The target was an acyltransferase from Bacteroides ovatus.

Target sequence: MLVIFLIHTYLYWGTSDRIRVICAKLIFKKSGNIDVINRRVYFGNGTNIVIGHHSTLGAQVNIPNDTIIGNYVMISRQTHILHGNHEFSRIDIPIKLQGDQGDRQTIIEDDVWIGMRSFLTPGRKLKKGTIVAACSVLTKDFDEYTVVGGNPAHFIKSRKL

Starting minibinder: HPHLELMEELLEYFKEVSPGGDSKKYIKRMEEIIEEFKKAHDEDEQEELLEEFLEVALELKNS

Co-folded model of the target and the binder:
Amino acid sequence: MLVIFLIHTYLYWGTSDRIRVICAKLIFKKSGNIDVINRRVYFGNGTNIVIGHHSTLGAQVNIPNDTIIGNYVMISRQTHILHGNHEFSRIDIPIKLQGDQGDRQTIIEDDVWIGMRSFLTPGRKLKKGTIVAACSVLTKDFDEYTVVGGNPAHFIKSRKL
Amino acid sequence: HPHLELMEELLEYFKEVSPGGDSKKYIKRMEEIIEEFKKAHDEDEQEELLEEFLEVALELKNS
Repeated sequence: MLVIFLIHTYLYWGTSDRIRVICAKLIFKKSGNIDVINRRVYFGNGTNIVIGHHSTLGAQVNIPNDTIIGNYVMISRQTHILHGNHEFSRIDIPIKLQGDQGDRQTIIEDDVWIGMRSFLTPGRKLKKGTIVAACSVLTKDFDEYTVVGGNPAHFIKSRKL
Repeated sequence: HPHLELMEELLEYFKEVSPGGDSKKYIKRMEEIIEEFKKAHDEDEQEELLEEFLEVALELKNS
């Protein structure tokens, strides 16, 4: 309890890249050889996070506590991943009174690059080789090896020739 | 000192959850690092001792 709080303090404010990576490995459910956890990264309690080899979390990245991250993933600074939404299917009562849709896990496969300041709605599956352009709002999933972007994000091009 | 507080809490935690014989060498090393930290006055040395402590703790977790 106290130790988990102290570890999160070092992850958020700590100045040593090496210490932040070690602290993340102590908390995460499973980790490979993480390249970088930058300062001010937030991931709740983080005990259900899986992260592969050579991945990077940029400064001020905010991800849910159960995010699955593959190998060679770059999540650029200030990217924010949502975990759940309010329920809104009924129009006969206020949205605030409809509760939540439940949490939905995000999965980021190998070799994904998420550009800075991007926003992902709950339950995204970013397939291998996806590039999300900077400042994008990703509201649906796309095929592997695609470049997507915009608000809402749309197909830009395939990396496959 | 905040580093010392973290190290002492981690040591107490691992003593509780890792009581087996395999863990004894890691626990002993963690205790040694804490004692060395208490003697250190240089911030760079203190940072290095914390890093070493956390590496040992991680090795214990993965053992």

All structures and binding effects described here were predicted by computation, and none should be taken as an experimental finding.

Let's talk about Phe14Trp, Leu50Val and Leu54Lys. Together they badly hurt predicted binding, and the starting design remained the parent. In the binder's third helix, Leu50 had rested against target Tyr10 and Ile19, and Leu54 against target Ile19 and Ile22, while Phe14 in the first helix had no lasting contact. The variant could not be placed reliably on the target. Shortening one leucine and putting a charge in place of the other plausibly spoiled a hydrophobic fit.

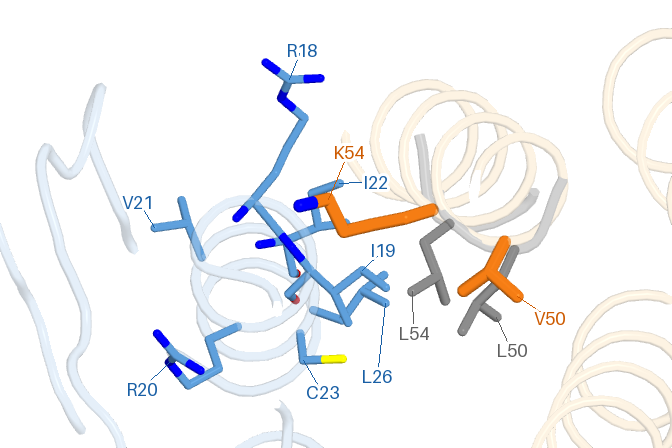
Leu54Lys and Leu50Val are laid onto the parent's pose near target Ile19 and Ile22, with old side chains gray, new ones orange and target residues blue. The close-ups each come from a single predicted structure, whose polar contacts are dashed; some don't hold up in repeat predictions, and the text doesn't count them.

The effect of Glu47Val, Glu55Arg and Leu58Ile on predicted binding was detrimental, so they were dropped. All lay in the binder's third helix, where Glu47 had touched target Ile19, Glu55 target Ile22, and Leu58 target Ile22, Lys25 and Leu26. No dependable pose emerged. Arginine may have been unwelcome near target Arg18, and isoleucine, which branches close to the backbone, may have fitted less well than leucine.

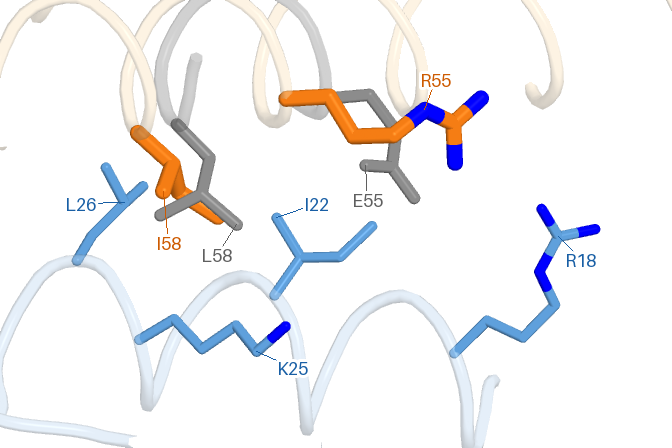
Leu58Ile and Glu55Arg are shown with target Arg18, Ile22, Lys25 and Leu26.

When Glu5Ser, Leu50Lys and Glu51Asp were introduced, what we saw was much looser predicted binding, and the parent stayed. Binder Glu5, in the first helix, had leaned on target Leu6. Binder Glu51 had hydrogen-bonded to target Ser16 and lain against Arg18 and Ile19. The variant's position was uncertain, but both shorter side chains would have had less reach, and lysine at 50 would have brought a charge against target Tyr10 and Ile19.

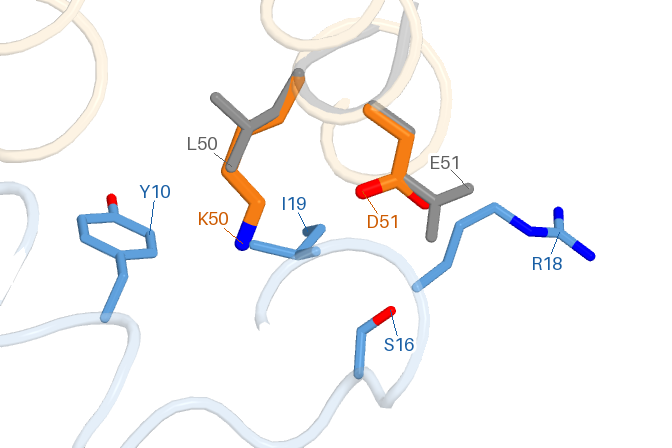
Glu51Asp and Leu50Lys are laid onto the parent's pose beside target Tyr10, Ser16, Arg18 and Ile19.

The variant with Leu10Trp, Glu51Asp and Leu58His, set against the parent, was predicted to be a far weaker binder and was discarded. Binder Leu10, in the first helix, had met target Val3. With no trustworthy pose, the cause could only be inferred: tryptophan may have been too bulky there, and histidine too polar for the patch around target Ile22 and Leu26.

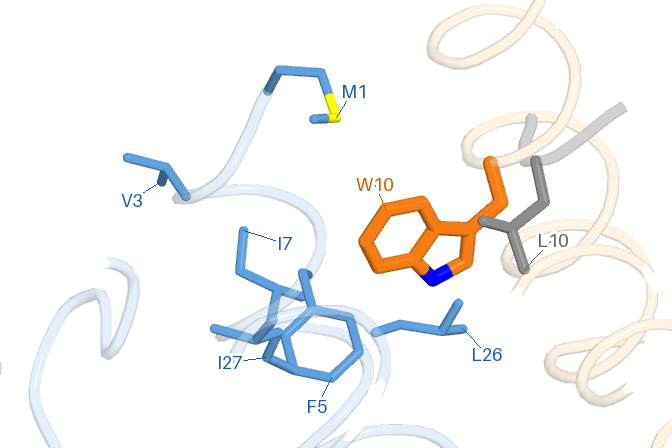
Leu10Trp is shown with target Met1, Val3, Ile7 and Leu26.

Let's talk about Glu5Met, Leu10Phe and Leu54Phe. They sharply reduced predicted binding and were not kept. The model could not settle on a placement, so nothing could be said of the former contacts with target Leu6, Val3, Ile19 and Ile22. All the new side chains were hydrophobic, which suggested that greasiness was not enough. Rigid rings may not have fitted the spaces the leucines had filled.

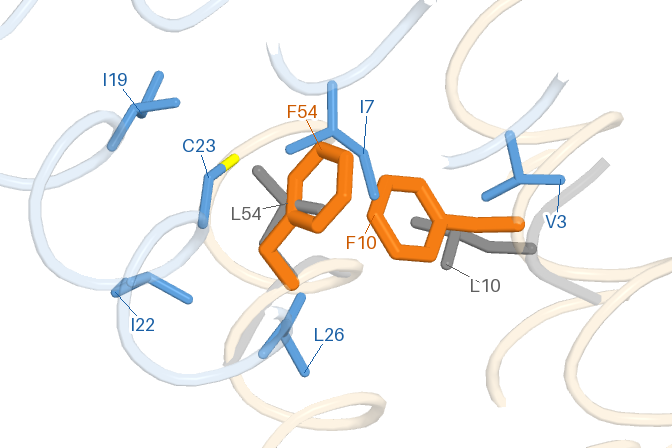
Leu54Phe and Leu10Phe are shown with target Val3, Ile7, Ile19 and Ile22.

The effect of Glu5Met and Ile27Phe on predicted binding was favorable, and this variant became the parent. Binder Met5 lay against target Leu6 as the glutamate had, but offered it a flexible, uncharged partner. Position 27, in the second helix, had no persistent target contact before or after, so any contribution was probably through the binder's own fold. The gain belonged to the pair, and it hinted that Met5 had not been the trouble in the previous variant.

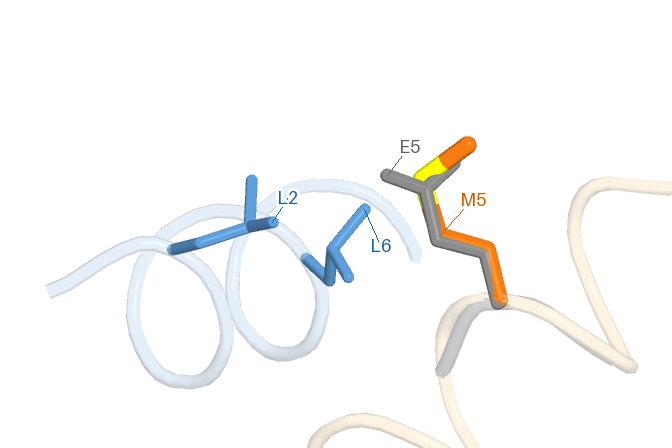
Glu5Met is shown with target Leu2 and Leu6.

When Pro2Met, Lys24Glu and His41Asp were introduced, predicted binding held about steady, and the parent was retained. At the start of the binder's first helix, Pro2 had made a backbone hydrogen bond to target Tyr10, whereas Met2 nestled against that residue. One interaction may simply have paid for the other. Binder positions 24, in the second helix, and 41, in a loop, made no regular contact with the target.

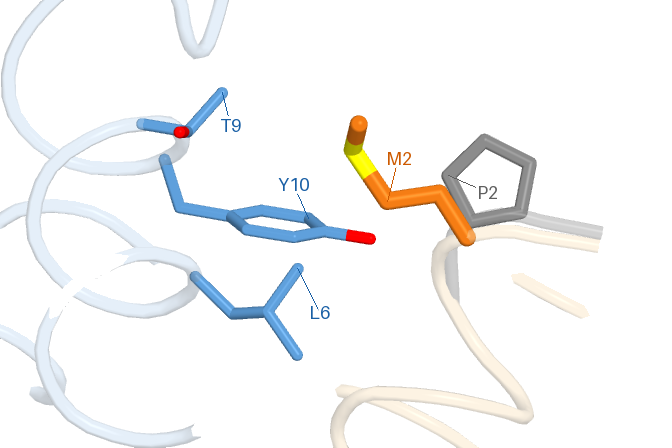
Pro2Met is shown with target Leu6, Thr9 and Tyr10.

The variant with Met5Leu, Leu6Tyr and Glu51Leu was a weaker predicted binder than the parent and was set aside. Binder Leu5 lost hold of target Leu6, although binder Tyr6 still met target Leu6 and Tyr10. Binder Leu51 touched target Arg18 and Ile19 but could not form the salt bridge to Arg18 that Glu51 made in this parent.

Binder Glu48 took up a salt bridge with that arginine, and Glu47 gained a hydrogen bond to target Ser16. However, the backbone hydrogen bonds from binder Pro2 and His3 to target Tyr10 disappeared, as did the contact of binder Glu9 with target Val3. The losses along the first helix apparently outweighed the new polar contacts.

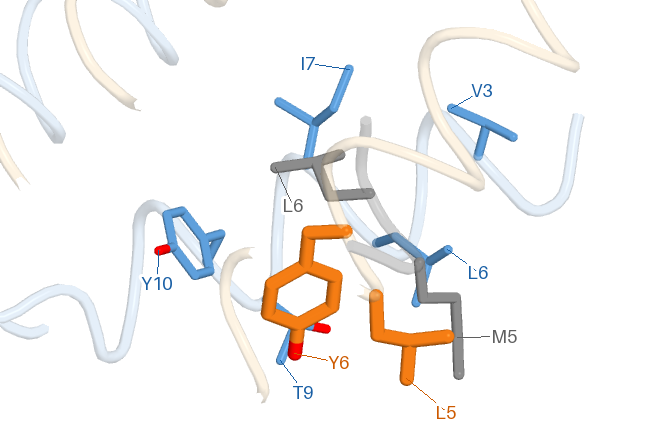
Leu6Tyr and Met5Leu are shown with target Val3, Leu6, Ile7 and Tyr10.

Let's talk about Pro2Met, Phe14Met and Lys15Arg. They helped predicted binding, and all were carried into a new parent. Binder Met2 again traded a backbone hydrogen bond for side-chain contact with target Tyr10. Further along the first helix, Phe14 had only grazed target Leu26, and neither Met14 nor Arg15 engaged the target consistently. Because Pro2Met had also appeared in a neutral variant, it could not be given the credit, and the contacts did not explain the gain.

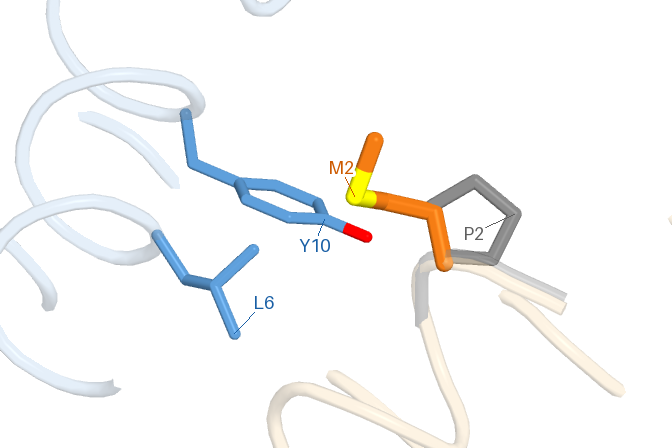
Pro2Met is shown with target Leu6 and Tyr10.

The effect of Glu9Arg, Leu10Val and Glu55Phe on predicted binding was strongly detrimental, and they were rejected. Binder Arg9 kept the glutamate's contacts with target Leu2, Val3 and Leu6. Binder Val10 still met target Val3 and, like binder Leu6, now reached Ile7, while binder Tyr13 lost target Met1. The clearest cost was at binder position 55. The parent's glutamate had formed a salt bridge with target Arg18 and rested on Ile22, but phenylalanine gave up the charge pairing and only brushed Ile22.

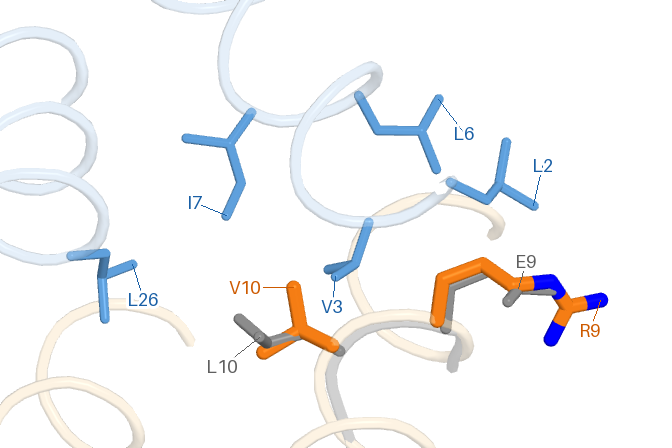
Glu9Arg and Leu10Val are shown with target Leu2, Val3, Leu6 and Ile7.

When Glu9Ala, Leu10Ile and Lys24Glu were introduced, predicted binding became far looser, so the parent stood. Binder Ala9 kept target Val3 but no longer reached Leu2 or Leu6, a reminder that glutamate has a nonpolar stem as well as a charge. Binder Ile10 stayed on target Val3, and Glu24 remained outside the interface. Although binder Leu6 gained target Ile7, binder Met5 lost target Leu6 and binder Leu58 lost Ile22, suggesting a disturbance of both contacting helices.

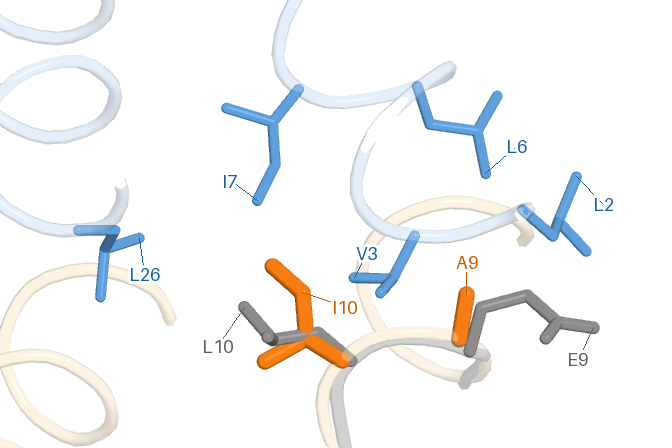
Glu9Ala and Leu10Ile are shown with target Leu2, Val3, Leu6 and Ile7.

The His3Trp and Glu9Phe variant, set against the parent, was predicted to bind much more weakly and went no further. Binder His3 had lain against target Tyr10 and hydrogen-bonded to it, including through the backbone. Tryptophan kept the touch but lost the bonds. Binder Phe9 retained target Leu2 and Val3 but not Leu6, and binder Met2 and Leu6 both lost target Tyr10. The larger rings may have displaced this end of the helix.

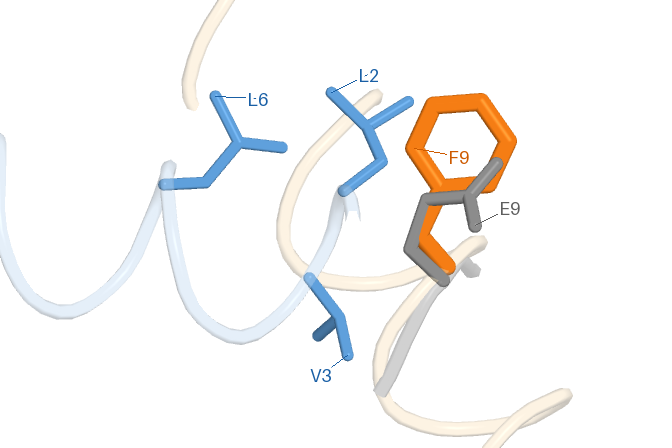
Glu9Phe is shown with target Leu2, Val3 and Leu6.

Let's talk about Leu10Thr, Tyr13Ala and Lys24Pro. They did great harm to predicted binding and were left behind. In the parent's first helix, Leu10 had covered target Val3, and Tyr13 had covered Met1 and Val3. Their smaller replacements scarcely reached Val3, presumably leaving that hydrophobic surface exposed. Binder Pro24 made no lasting target contact, but proline lacks the backbone NH that a helix uses and may have unsettled the second helix.

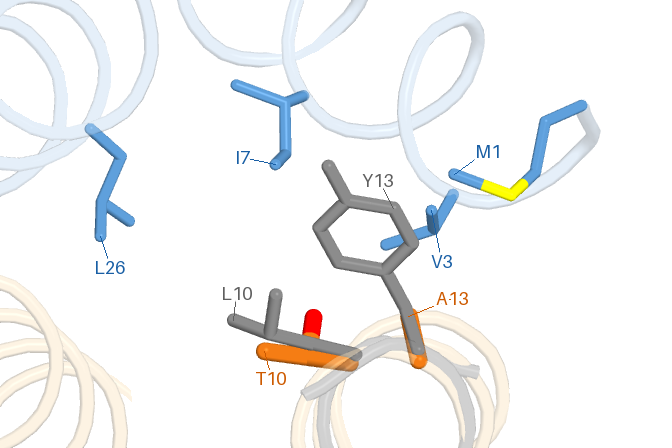
Tyr13Ala and Leu10Thr are shown with target Met1, Val3, Ile7 and Leu26.

The effect of Leu6Asn, Glu51Arg and Leu58Tyr on predicted binding was severely detrimental, and the parent was unchanged. No convincing arrangement of the complex was found. Asparagine would have been a small, polar substitute for the binder leucine against target Leu6 and Tyr10. Arginine at 51 may have been repelled by target Arg18, and tyrosine at 58 may have crowded target Ile22, Lys25 and Leu26.

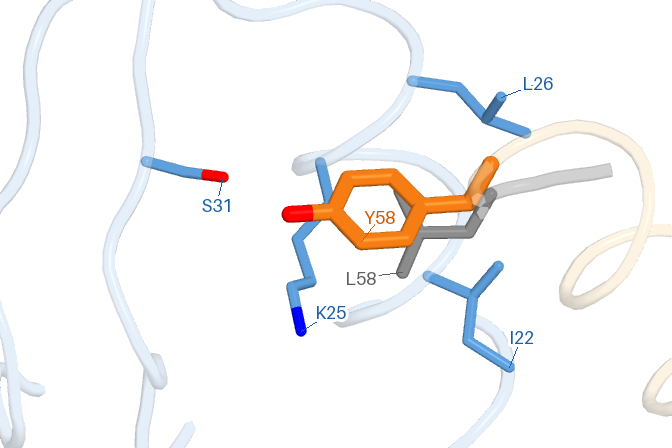
Leu58Tyr is shown with target Ile22, Lys25, Leu26 and Ser31.

When Leu50Val and Leu54Ile were introduced, the prediction was for much looser binding, and neither was adopted. In this parent, binder Leu50 touched target Tyr10 and Ile19, and Leu54 touched target Ile22. Even these conservative replacements left the docking uncertain. Both residues branch at the first side-chain carbon, which changes their shape and makes them less comfortable in a helix than leucine, so either fit or fold could have suffered.

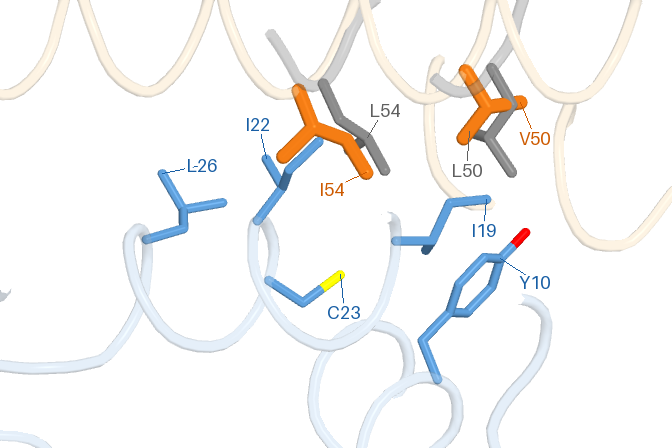
Leu54Ile and Leu50Val are shown with target Tyr10, Ile19 and Ile22.

The variant with Leu6Pro, Leu50Tyr and Leu58Ser was a far weaker predicted binder than the parent and was not pursued. It replaced leucines on both contacting helices and had no reliable pose. Proline probably disrupted the first helix, tyrosine may have been too large beside target Tyr10 and Ile19, and serine would have offered little to target Ile22 and Leu26.

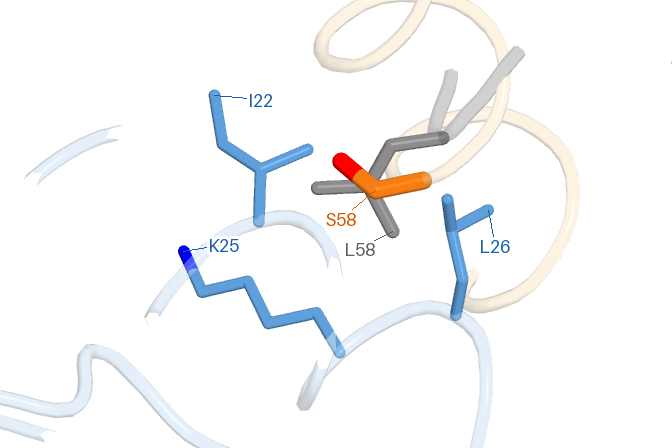
Leu58Ser is shown with target Ile22, Lys25 and Leu26.

Let's talk about His1Ser, Glu12Lys and Gly20Pro. They improved predicted binding, and the variant became the parent. Binder position 1 lay at the chain's tip, 12 in the first helix and 20 in a loop. None had a sustained target contact before or after, so the contacts offered no explanation. Serine can cap the start of a helix and proline can stiffen a loop, making a steadier binder one possible reason.

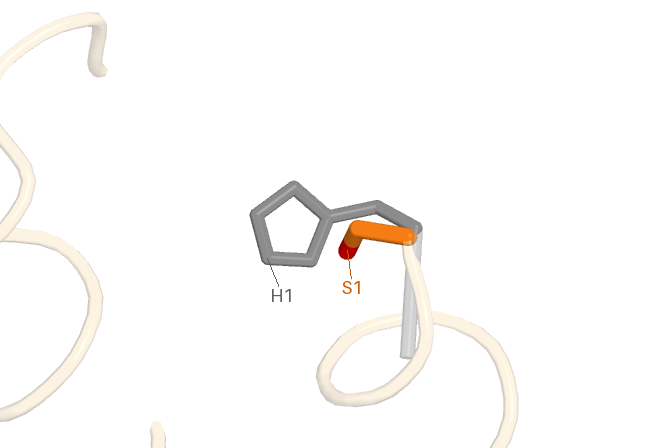
His1Ser is shown, with no target residue near enough to be drawn.

The effect of Leu10Met, Leu54Tyr and Glu55Ile on predicted binding was heavily detrimental, and they were abandoned. The model gave no clear placement. Methionine might have covered target Val3 less snugly than leucine, and tyrosine brought a bulky ring and a hydroxyl to the site at target Ile19 and Ile22. Isoleucine at binder position 55 could not have preserved the salt bridge with target Arg18.

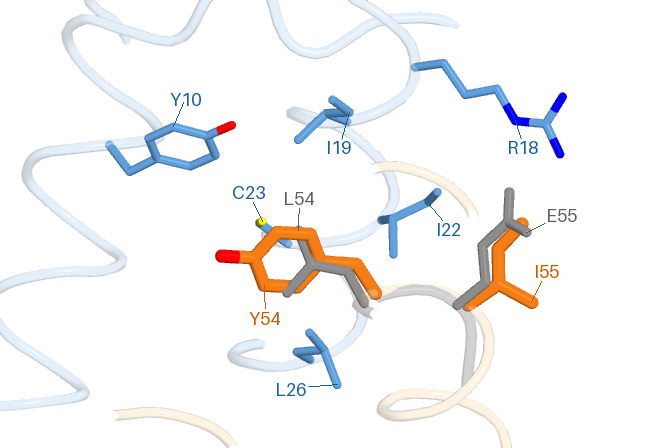
Leu54Tyr and Glu55Ile are shown with target Arg18, Ile19 and Ile22.

When His3Asp, Glu9Gln and Glu51Lys were introduced, what we saw was far looser predicted binding, and the parent was kept. Binder Asp3 preserved the hydrogen bonds to target Tyr10 but lost the histidine's close packing, while Gln9 still met target Leu2, Val3 and Leu6. Binder Lys51 touched target Ile19 instead of Arg18, possibly avoiding the like charge, and binder Glu47 lost Ile19. Those changes could have contributed, though none was tested alone.

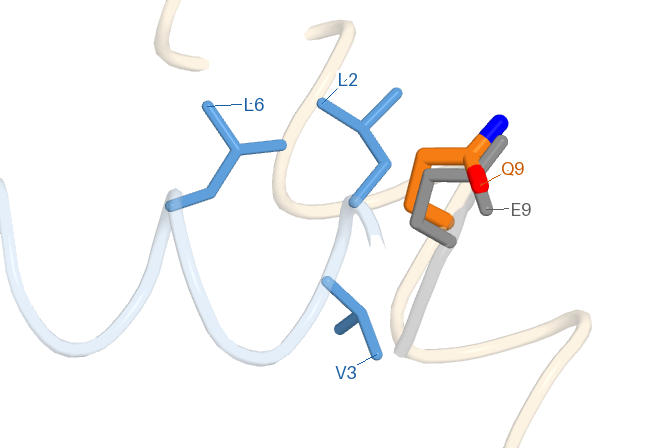
Glu9Gln is shown with target Leu2, Val3 and Leu6.

The best design overall carried His1Ser, Pro2Met, Glu5Met, Glu12Lys, Phe14Met, Lys15Arg, Gly20Pro and Ile27Phe. It was predicted to bind far better than the starting design, and its interface was modelled with confidence.

Final sequence: SMHLMLMEELLKYMREVSPPGDSKKYFKRMEEIIEEFKKAHDEDEQEELLEEFLEVALELKNS

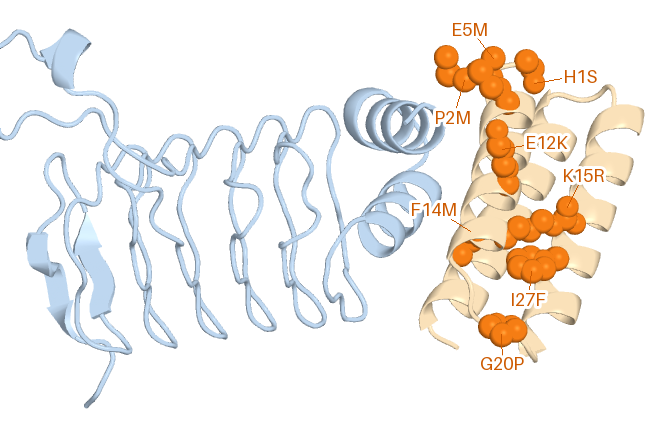
The whole final complex is shown with the target pale blue, the binder pale orange and the side chains that differ from the start as orange spheres.

For this target, the predictions favored a largely hydrophobic face built from the binder's first and third helices. Leucines carried it: binder position 6 against target Leu6 and Tyr10, 10 against Val3, 50 against Tyr10 and Ile19, 54 against Ile19 and Ile22, and 58 against Ile22, Lys25 and Leu26. Every variant that altered any of them fared worse, although replacements always came in groups and individual blame remained uncertain.

Around that core, the predictions favored binder His3, which both hydrogen-bonded to and lay against target Tyr10, and flexible methionines at 2 and 5, beside target Tyr10 and target Leu2 and Leu6 respectively. They also favored the long side chain of binder Glu9 across target Leu2, Val3 and Leu6, and the ring of Tyr13 over target Met1 and Val3. On the third helix, glutamates at 47, 51 and 55 suited the region around target Arg18 and Ile19, with Glu55 forming the salt bridge. Binder Lys61, never varied, hydrogen-bonded to the backbone of target Lys25, Leu26 and Phe28.

The predictions argued against rings, polar groups or branching near the backbone in place of the core leucines, against proline within a helix, and against positive charge facing target Arg18. They favored leaving the core intact and making changes at its rim or away from the interface.